# Designing a minibinder against Crl

## The starting interface

The starting design is a 93-residue minibinder that lays its first helix across the sigma factor-binding protein Crl from Moellerella wisconsensis.

Target sequence: MALPFDYSNGKYLKKFIDLGPYLRALKCQNDQYFFDSLVVCINTKIEPETREFWGWWLDLEKTDSEFVYRYQLGRYDNQGHWQAEPLDNHEVLSPIEQNIQDFHQRLCTVFDTLELKLLPSPQMTKFRLKLIA

Starting binder sequence: MEPVKVTLRLRLRYESGTIKEKIFKATRKIELTSEGLRELAKSFLIKAERLVDAYAAAGIEVTEVELELELPSGEKYTKKYDLNGKPFAEVLN

The two are predicted to dock like this:
Amino acid sequence: MALPFDYSNGKYLKKFIDLGPYLRALKCQNDQYFFDSLVVCINTKIEPETREFWGWWLDLEKTDSEFVYRYQLGRYDNQGHWQAEPLDNHEVLSPIEQNIQDFHQRLCTVFDTLELKLLPSPQMTKFRLKLIA
Amino acid sequence: MEPVKVTLRLRLRYESGTIKEKIFKATRKIELTSEGLRELAKSFLIKAERLVDAYAAAGIEVTEVELELELPSGEKYTKKYDLNGKPFAEVLN
Repeated sequence: MALPFDYSNGKYLKKFIDLGPYLRALKCQNDQYFFDSLVVCINTKIEPETREFWGWWLDLEKTDSEFVYRYQLGRYDNQGHWQAEPLDNHEVLSPIEQNIQDFHQRLCTVFDTLELKLLPSPQMTKFRLKLIA
Repeated sequence: MEPVKVTLRLRLRYESGTIKEKIFKATRKIELTSEGLRELAKSFLIKAERLVDAYAAAGIEVTEVELELELPSGEKYTKKYDLNGKPFAEVLN
């Protein structure tokens, strides 16, 4: 019986790991890459393993010769799922926006080095496009 | 479908320097094939990655993750990951 612990399949997986700690290798498959960041803890008074976070996630999909990116913001729940929820609290939103901007600059730099084309998804909201434009 | 016992162990280092272990145990009924075992292990490693980030946000470093699957026969598959200050994603590859 084959060993059950070998999961790495993406062509660009190793290159994207160098972007920092946000790549979720186990959620990547073939031409789809997944990043997220847990930016602001909602309640620090409960056990760490049950905490929820405000943050963001990024779907990055390769099509032919181009990559299409889609950032979404929301809440990382205690079941490990992202919930798309509106976020209008500036004290929470500001650090998340800074975190995305810093990451996106590194992403663009890597894509320029690799001579790969990176385009925003038509599904991204105007807010997110303004945030990283 | 056969019951597989899962043990996920995290070694925690607190800011004080104290070392503790956190152990999660479960039993899951799966098709007892290579693919079934692989998907079961993957689901718990996803859980481990979340826990590493959650502990880090609380100032607690996870230095080691160990996953064990025990089949009904008593056969065990064990994998240990030493993080050594690296993101879990780097260690998984």

Early in that helix, binder Arg38, Ala41, Lys42 and Leu45 meet the target's N-terminal loop around Pro4, Phe5 and Tyr7. Farther along, binder Glu49 and Asp53 form salt bridges with target Arg24, and the helix ends against target Pro48, Glu49 and Phe53. All structures and binding outcomes here are computed predictions, so experiments might show something different.

Each variant is made from, and compared with, the best design so far, called the parent. Substitutions always refer to the binder.

## The binder's loops

S73D places an acid at a loop serine with no steady target contact. Does it improve predicted binding over the parent?

No, the two are on a par. Asp73 also makes no lasting contact, so its charge is probably too remote to matter.

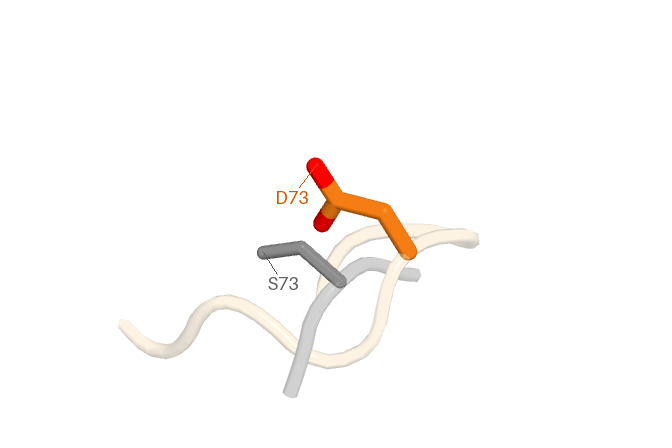
S73D is shown with the old side chain in gray and the new in orange; target residues, blue in close-ups, are too distant to appear here. Throughout, dashed lines are the polar contacts of just the one model drawn; some don't hold up in repeat predictions, and the text doesn't count them.

I60L rearranges the branching of a loop isoleucine that grazes target Pro48. Does it weaken or strengthen modelled binding?

Neither; it is steady. Leu60 skims the same proline. Binder Arg50 trades hydrogen bonds to the target backbone for one to target Tyr76 and nears the like-charged target Lys27, with no evident net effect.

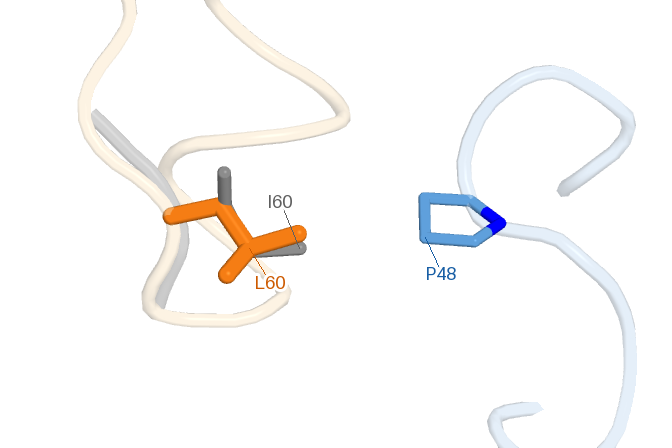
I60L is shown beside target Pro48.

## The ends of the first helix

S34E+A54K replaces a serine that brushes target Met1 and an alanine resting on target Phe53. What does the pair do to binding?

It strengthens predicted binding, and this variant becomes the parent. Glu34 meets target Ala2. Lys54 lies against target Glu49, Phe53 and Tyr76 and hydrogen bonds to the backbone of target Glu49 and Arg51. Binder Arg50 gives up those backbone bonds and forms a salt bridge with target Asp36.

Lysine plausibly suits this site because its long hydrocarbon stem can lie along aromatic rings while its amine reaches backbone carbonyls. The substitutions arrive together, however, so neither can claim the gain alone.

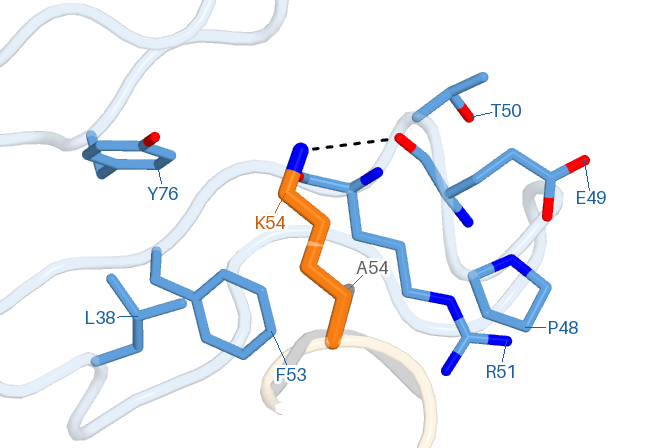
A54K is shown among target residues including Glu49, Arg51, Phe53 and Tyr76.

## The second helix and fourth strand

E90D shortens a second-helix glutamate that only grazes target Ile17. Is predicted binding up, down or flat?

Flat. Asp90 keeps both the charge and the marginal contact, so the target probably sees little difference.

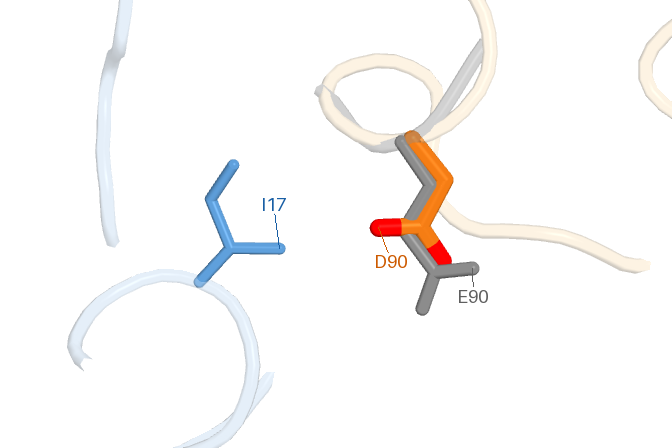
E90D is shown near target Ile17.

K79R changes a fourth-strand lysine that lies against target Phe5. Is this variant expected to bind better than the parent?

No, about equally well. Arg79 rests on the same ring, suggesting that either long, basic side chain can cover it.

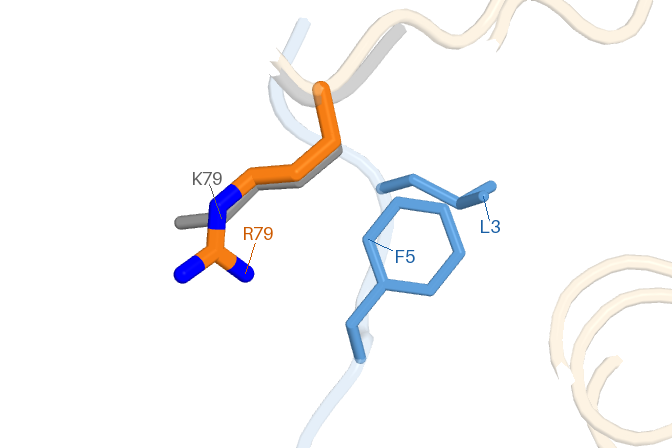
K79R is shown with target Leu3 and Phe5.

Y77H puts a smaller ring where tyrosine contacts target Met1, Pro4 and Phe5. Does predicted binding weaken or strengthen?

Neither, and the parent stays. His77 reaches all three residues, so tyrosine's extra size and hydroxyl appear dispensable.

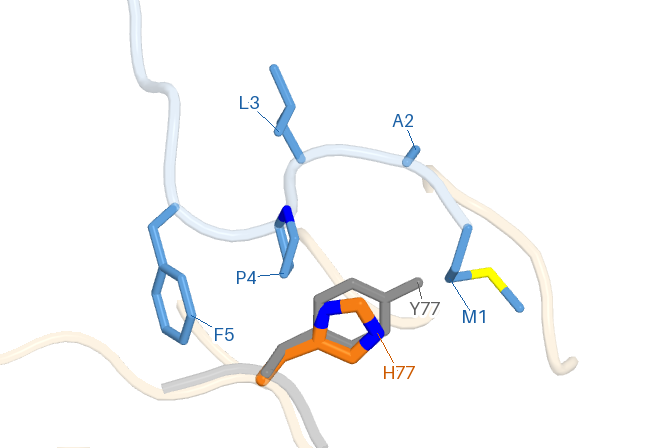
Y77H is shown alongside target Met1 through Phe5.

## The first helix near target Tyr76

R50Y replaces an arginine that forms a salt bridge with target Asp36, touches target Leu38 and hydrogen bonds to target Tyr76, while lying near the positive charge of target Arg24. What does this do to binding?

It strengthens modelled binding, and R50Y joins S34E+A54K in the parent. Tyr50 fits against target Arg24, Lys27, Asp36 and Tyr76, hydrogen bonding to Lys27 and Asp36. Elsewhere, binder Phe24 gains contact with target Glu49, and binder Leu45 with target Leu26.

A neutral ring probably suits this patch of mixed charge. It offers a broad surface without repelling the basic residues, and its hydroxyl can both donate and accept hydrogen bonds.

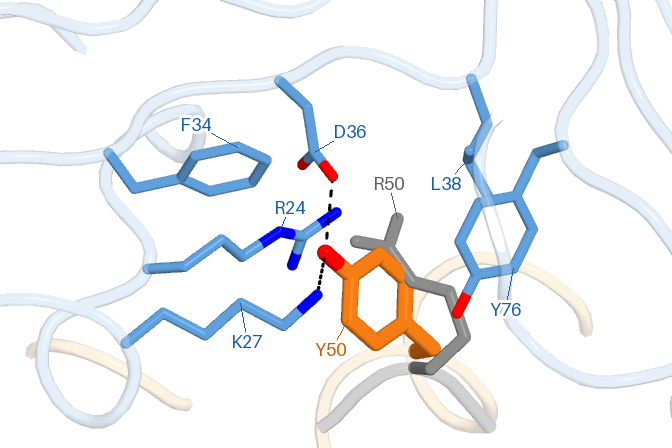
R50Y is shown among target residues including Arg24, Lys27, Asp36 and Tyr76.

K54N puts a short amide in place of the lysine that bonds to the backbone of target Glu49 and Arg51 and lies against target Phe53 and Tyr76. Does predicted binding go up, go down or stay flat?

Down, by a large margin, so Lys54 stays. Asn54 still touches target Phe53 and finds the backbone of target Pro48, but the original hydrogen bonds and the contacts with target Glu49 and Tyr76 disappear. Binder Leu45 also leaves target Leu26. Asparagine seems too short to span the site, and the lost charge may matter too.

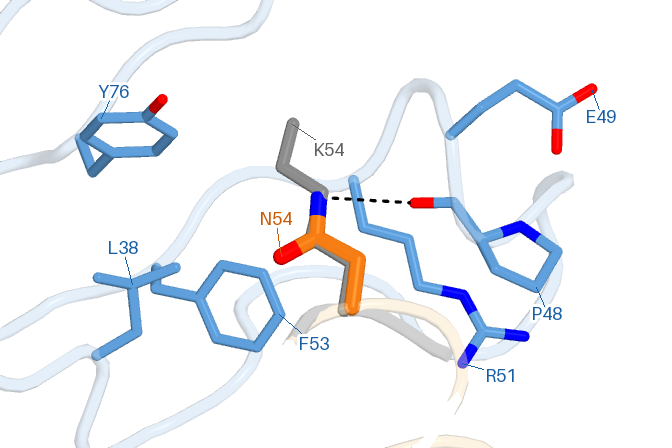
K54N is shown with target residues including Pro48, Glu49, Arg51 and Phe53.

## The target's N-terminal tip

L32F+E34D enlarges a loop leucine with no steady target contact and shortens a glutamate that now rests on target Met1. Does the pair improve on the parent?

No, predicted binding is comparable. Phe32 finds no stable partner, and Asp34 only brushes target Met1. Close contact at this tip appears to count for little.

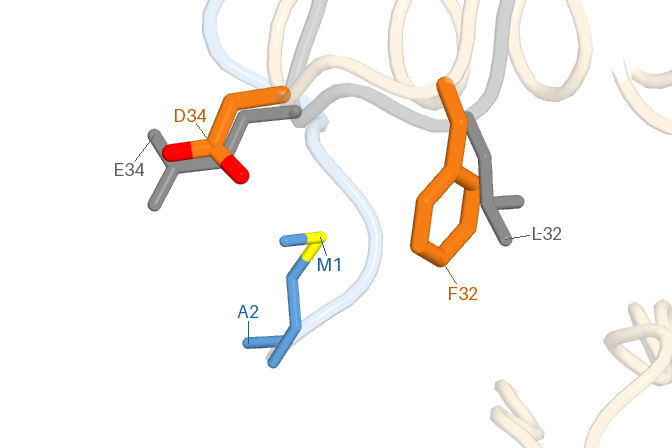
L32F+E34D is shown near target Met1 and Ala2.

## Around target Asp36 and Phe53

Y50E introduces an acid where tyrosine contacts target Arg24, Lys27, Asp36 and Tyr76. Does it weaken or strengthen binding?

It weakens predicted binding, and Tyr50 is retained. Of those partners, Glu50 keeps only target Tyr76, with which it forms a hydrogen bond. The contacts that binder Phe24 and Leu45 gained with R50Y also vanish.

An acid might seem a match for the target's Arg24 and Lys27, but no salt bridge forms, perhaps because target Asp36 lies alongside. Removing positive charge from this position is apparently not enough without tyrosine's fit.

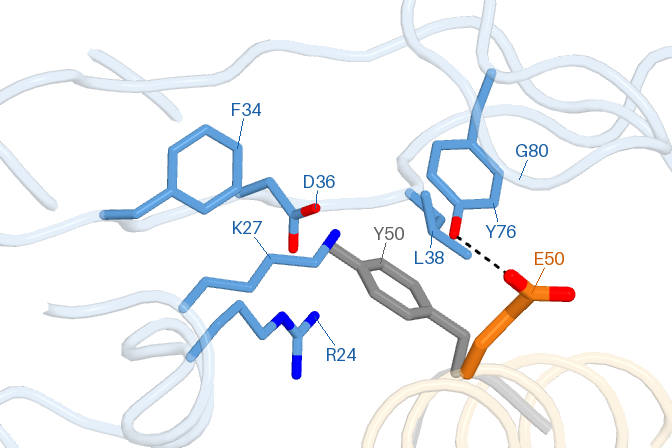
Y50E is shown with target residues including Arg24, Lys27, Asp36 and Tyr76.

L32Y+K54Y installs tyrosines at the loop leucine that lacks a steady partner and at the lysine bonded to the backbone of target Glu49 and Arg51. What happens to modelled binding?

It weakens greatly, and the parent stands. Tyr32 reaches target Met1, while Tyr54 touches target Leu38, Pro48, Glu49, Phe53 and Tyr76 but makes neither backbone hydrogen bond.

The pair cannot be separated here, although the tolerated L32F+E34D and the costly K54N point toward position 54. Broad contact probably cannot replace lysine's charged, hydrogen-bonding tip.

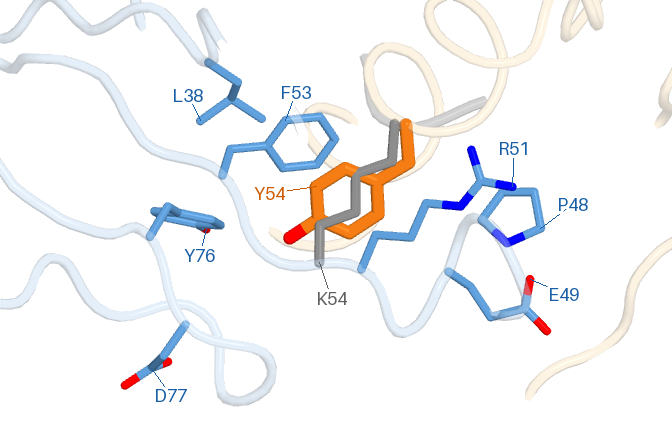
K54Y is shown among target residues including Leu38, Pro48, Glu49, Phe53 and Tyr76.

## Along the target's N-terminal loop

L37Y+Y77W enlarges a first-helix leucine touching target Met1 and the strand tyrosine touching target Met1, Pro4 and Phe5. Is computed binding up, down or flat?

Flat. Both new rings settle on target Leu3 instead. Binder Arg38 loses contact with target Pro4, and target Tyr7 loses a hydrogen bond with binder Lys42 and contact with binder Leu45. The new contacts may offset these losses.

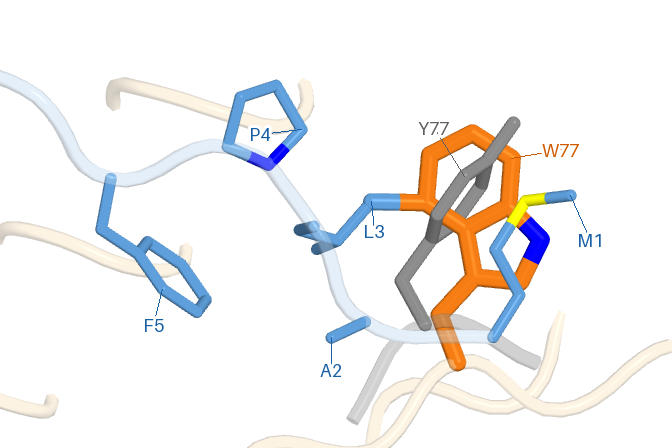
Y77W is shown beside target Met1 through Phe5.

L37F+R38W changes the same leucine on target Met1, along with an arginine that lies against target Pro4 and Tyr7 and hydrogen bonds to the backbone of target Asp6. Is predicted binding better than the parent's?

No, it is similar. Phe37 has no steady contact, while Trp38 covers target Met1 through Pro4. Binder Ala41 and Lys42 let go of target Phe5 and Tyr7, respectively, and binder Lys22 nestles against target Glu49. The N-terminal loop may be pliable enough to accept several comparable arrangements.

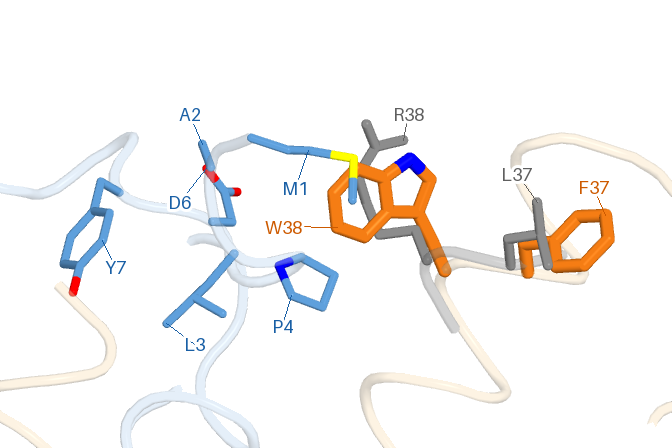
L37F+R38W is shown with target Met1 through Pro4, Asp6 and Tyr7.

## The flanks of the interface

A57M+L67N lengthens a first-helix alanine on target Phe53 and puts a polar amide at a third-strand leucine on target Phe5. Does modelled binding weaken or strengthen?

Neither; it holds level. Met57 keeps target Phe53 and adds target Leu38, while Asn67 remains against target Phe5. Both changes may be minor, or their effects may cancel.

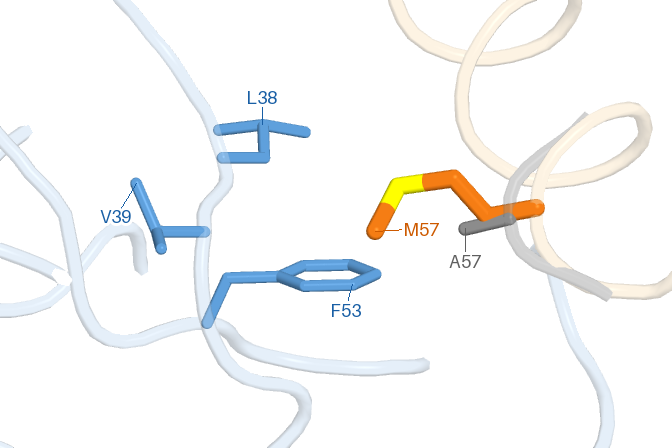
A57M is shown with target Leu38, Val39 and Phe53.

Y55F+E90K removes the hydroxyl from a tyrosine that touches target Pro48 and hydrogen bonds to target Glu49, and reverses the charge of the glutamate grazing target Ile17. What does this do to predicted binding?

Nothing notable. Phe55 loses the hydrogen bond but lies against target Pro48 and Glu49, while Lys90 forms a salt bridge with target Asp18. One interaction may pay for the other, or both may be worth little in competition with water.

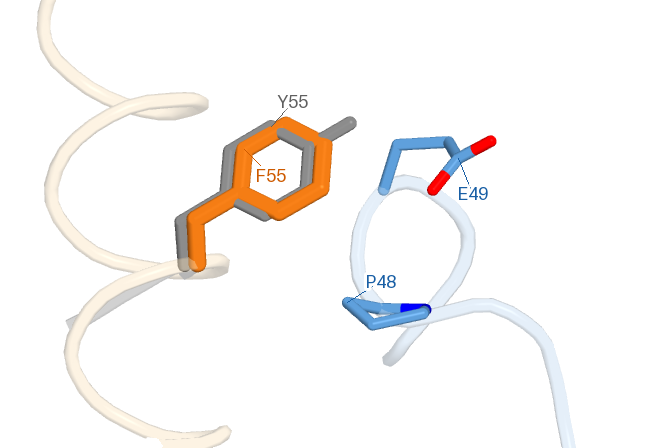
Y55F is shown beside target Pro48 and Glu49.

L71V+E90D trims a third-strand leucine with no steady target contact and the glutamate that skims target Ile17. Is expected binding up, down or flat?

Flat, so neither substitution is kept. Val71 has no lasting partner, and Asp90 still just reaches target Ile17. These conservative changes probably leave the interface much as it is.

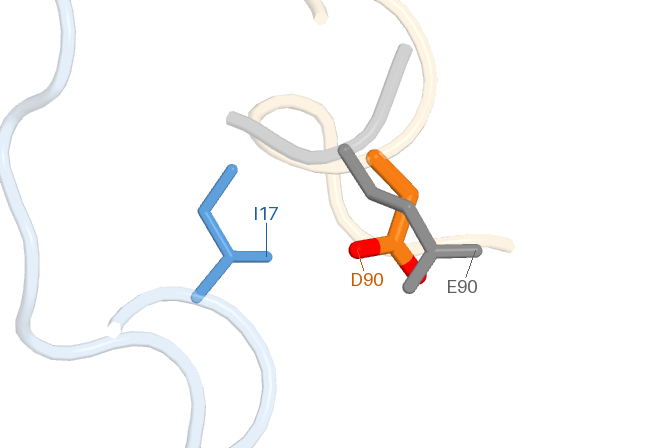
E90D is shown next to target Ile17.

## What Crl wants from a binder

The best design carries S34E+R50Y+A54K. It is predicted to bind far better than the starting design, and its interface is modelled with confidence.

Final binder sequence: MEPVKVTLRLRLRYESGTIKEKIFKATRKIELTEEGLRELAKSFLIKAEYLVDKYAAAGIEVTEVELELELPSGEKYTKKYDLNGKPFAEVLN

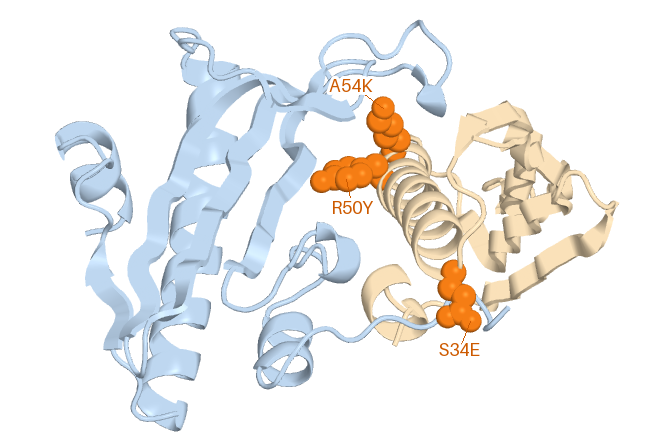
The final complex shows the target in pale blue and the binder in pale orange, with the S34E+R50Y+A54K side chains as orange spheres.

The predictions favor two anchors one helical turn apart. At binder position 50, they prefer tyrosine, whose neutral ring and hydroxyl engage the mixed charges of target Arg24, Lys27 and Asp36. At position 54, they prefer lysine, long enough to lie along target Phe53 and Tyr76 and donate hydrogen bonds to the backbone of target Glu49 and Arg51.

Around these anchors, the best design keeps acids at binder positions 49 and 53 facing target Arg24, binder Lys22 facing target Glu49, and hydrophobic side chains on target Leu26, though no variant tests their importance. Positions along the target's N-terminal loop tolerate varied side chains, with no predicted reward for the larger aromatics tried.

The choices to avoid are glutamate or a return to arginine at position 50, and a short amide or, probably, a bulky ring at position 54. In these models, the reach and hydrogen bonding of the anchors appear to matter more than added bulk around them.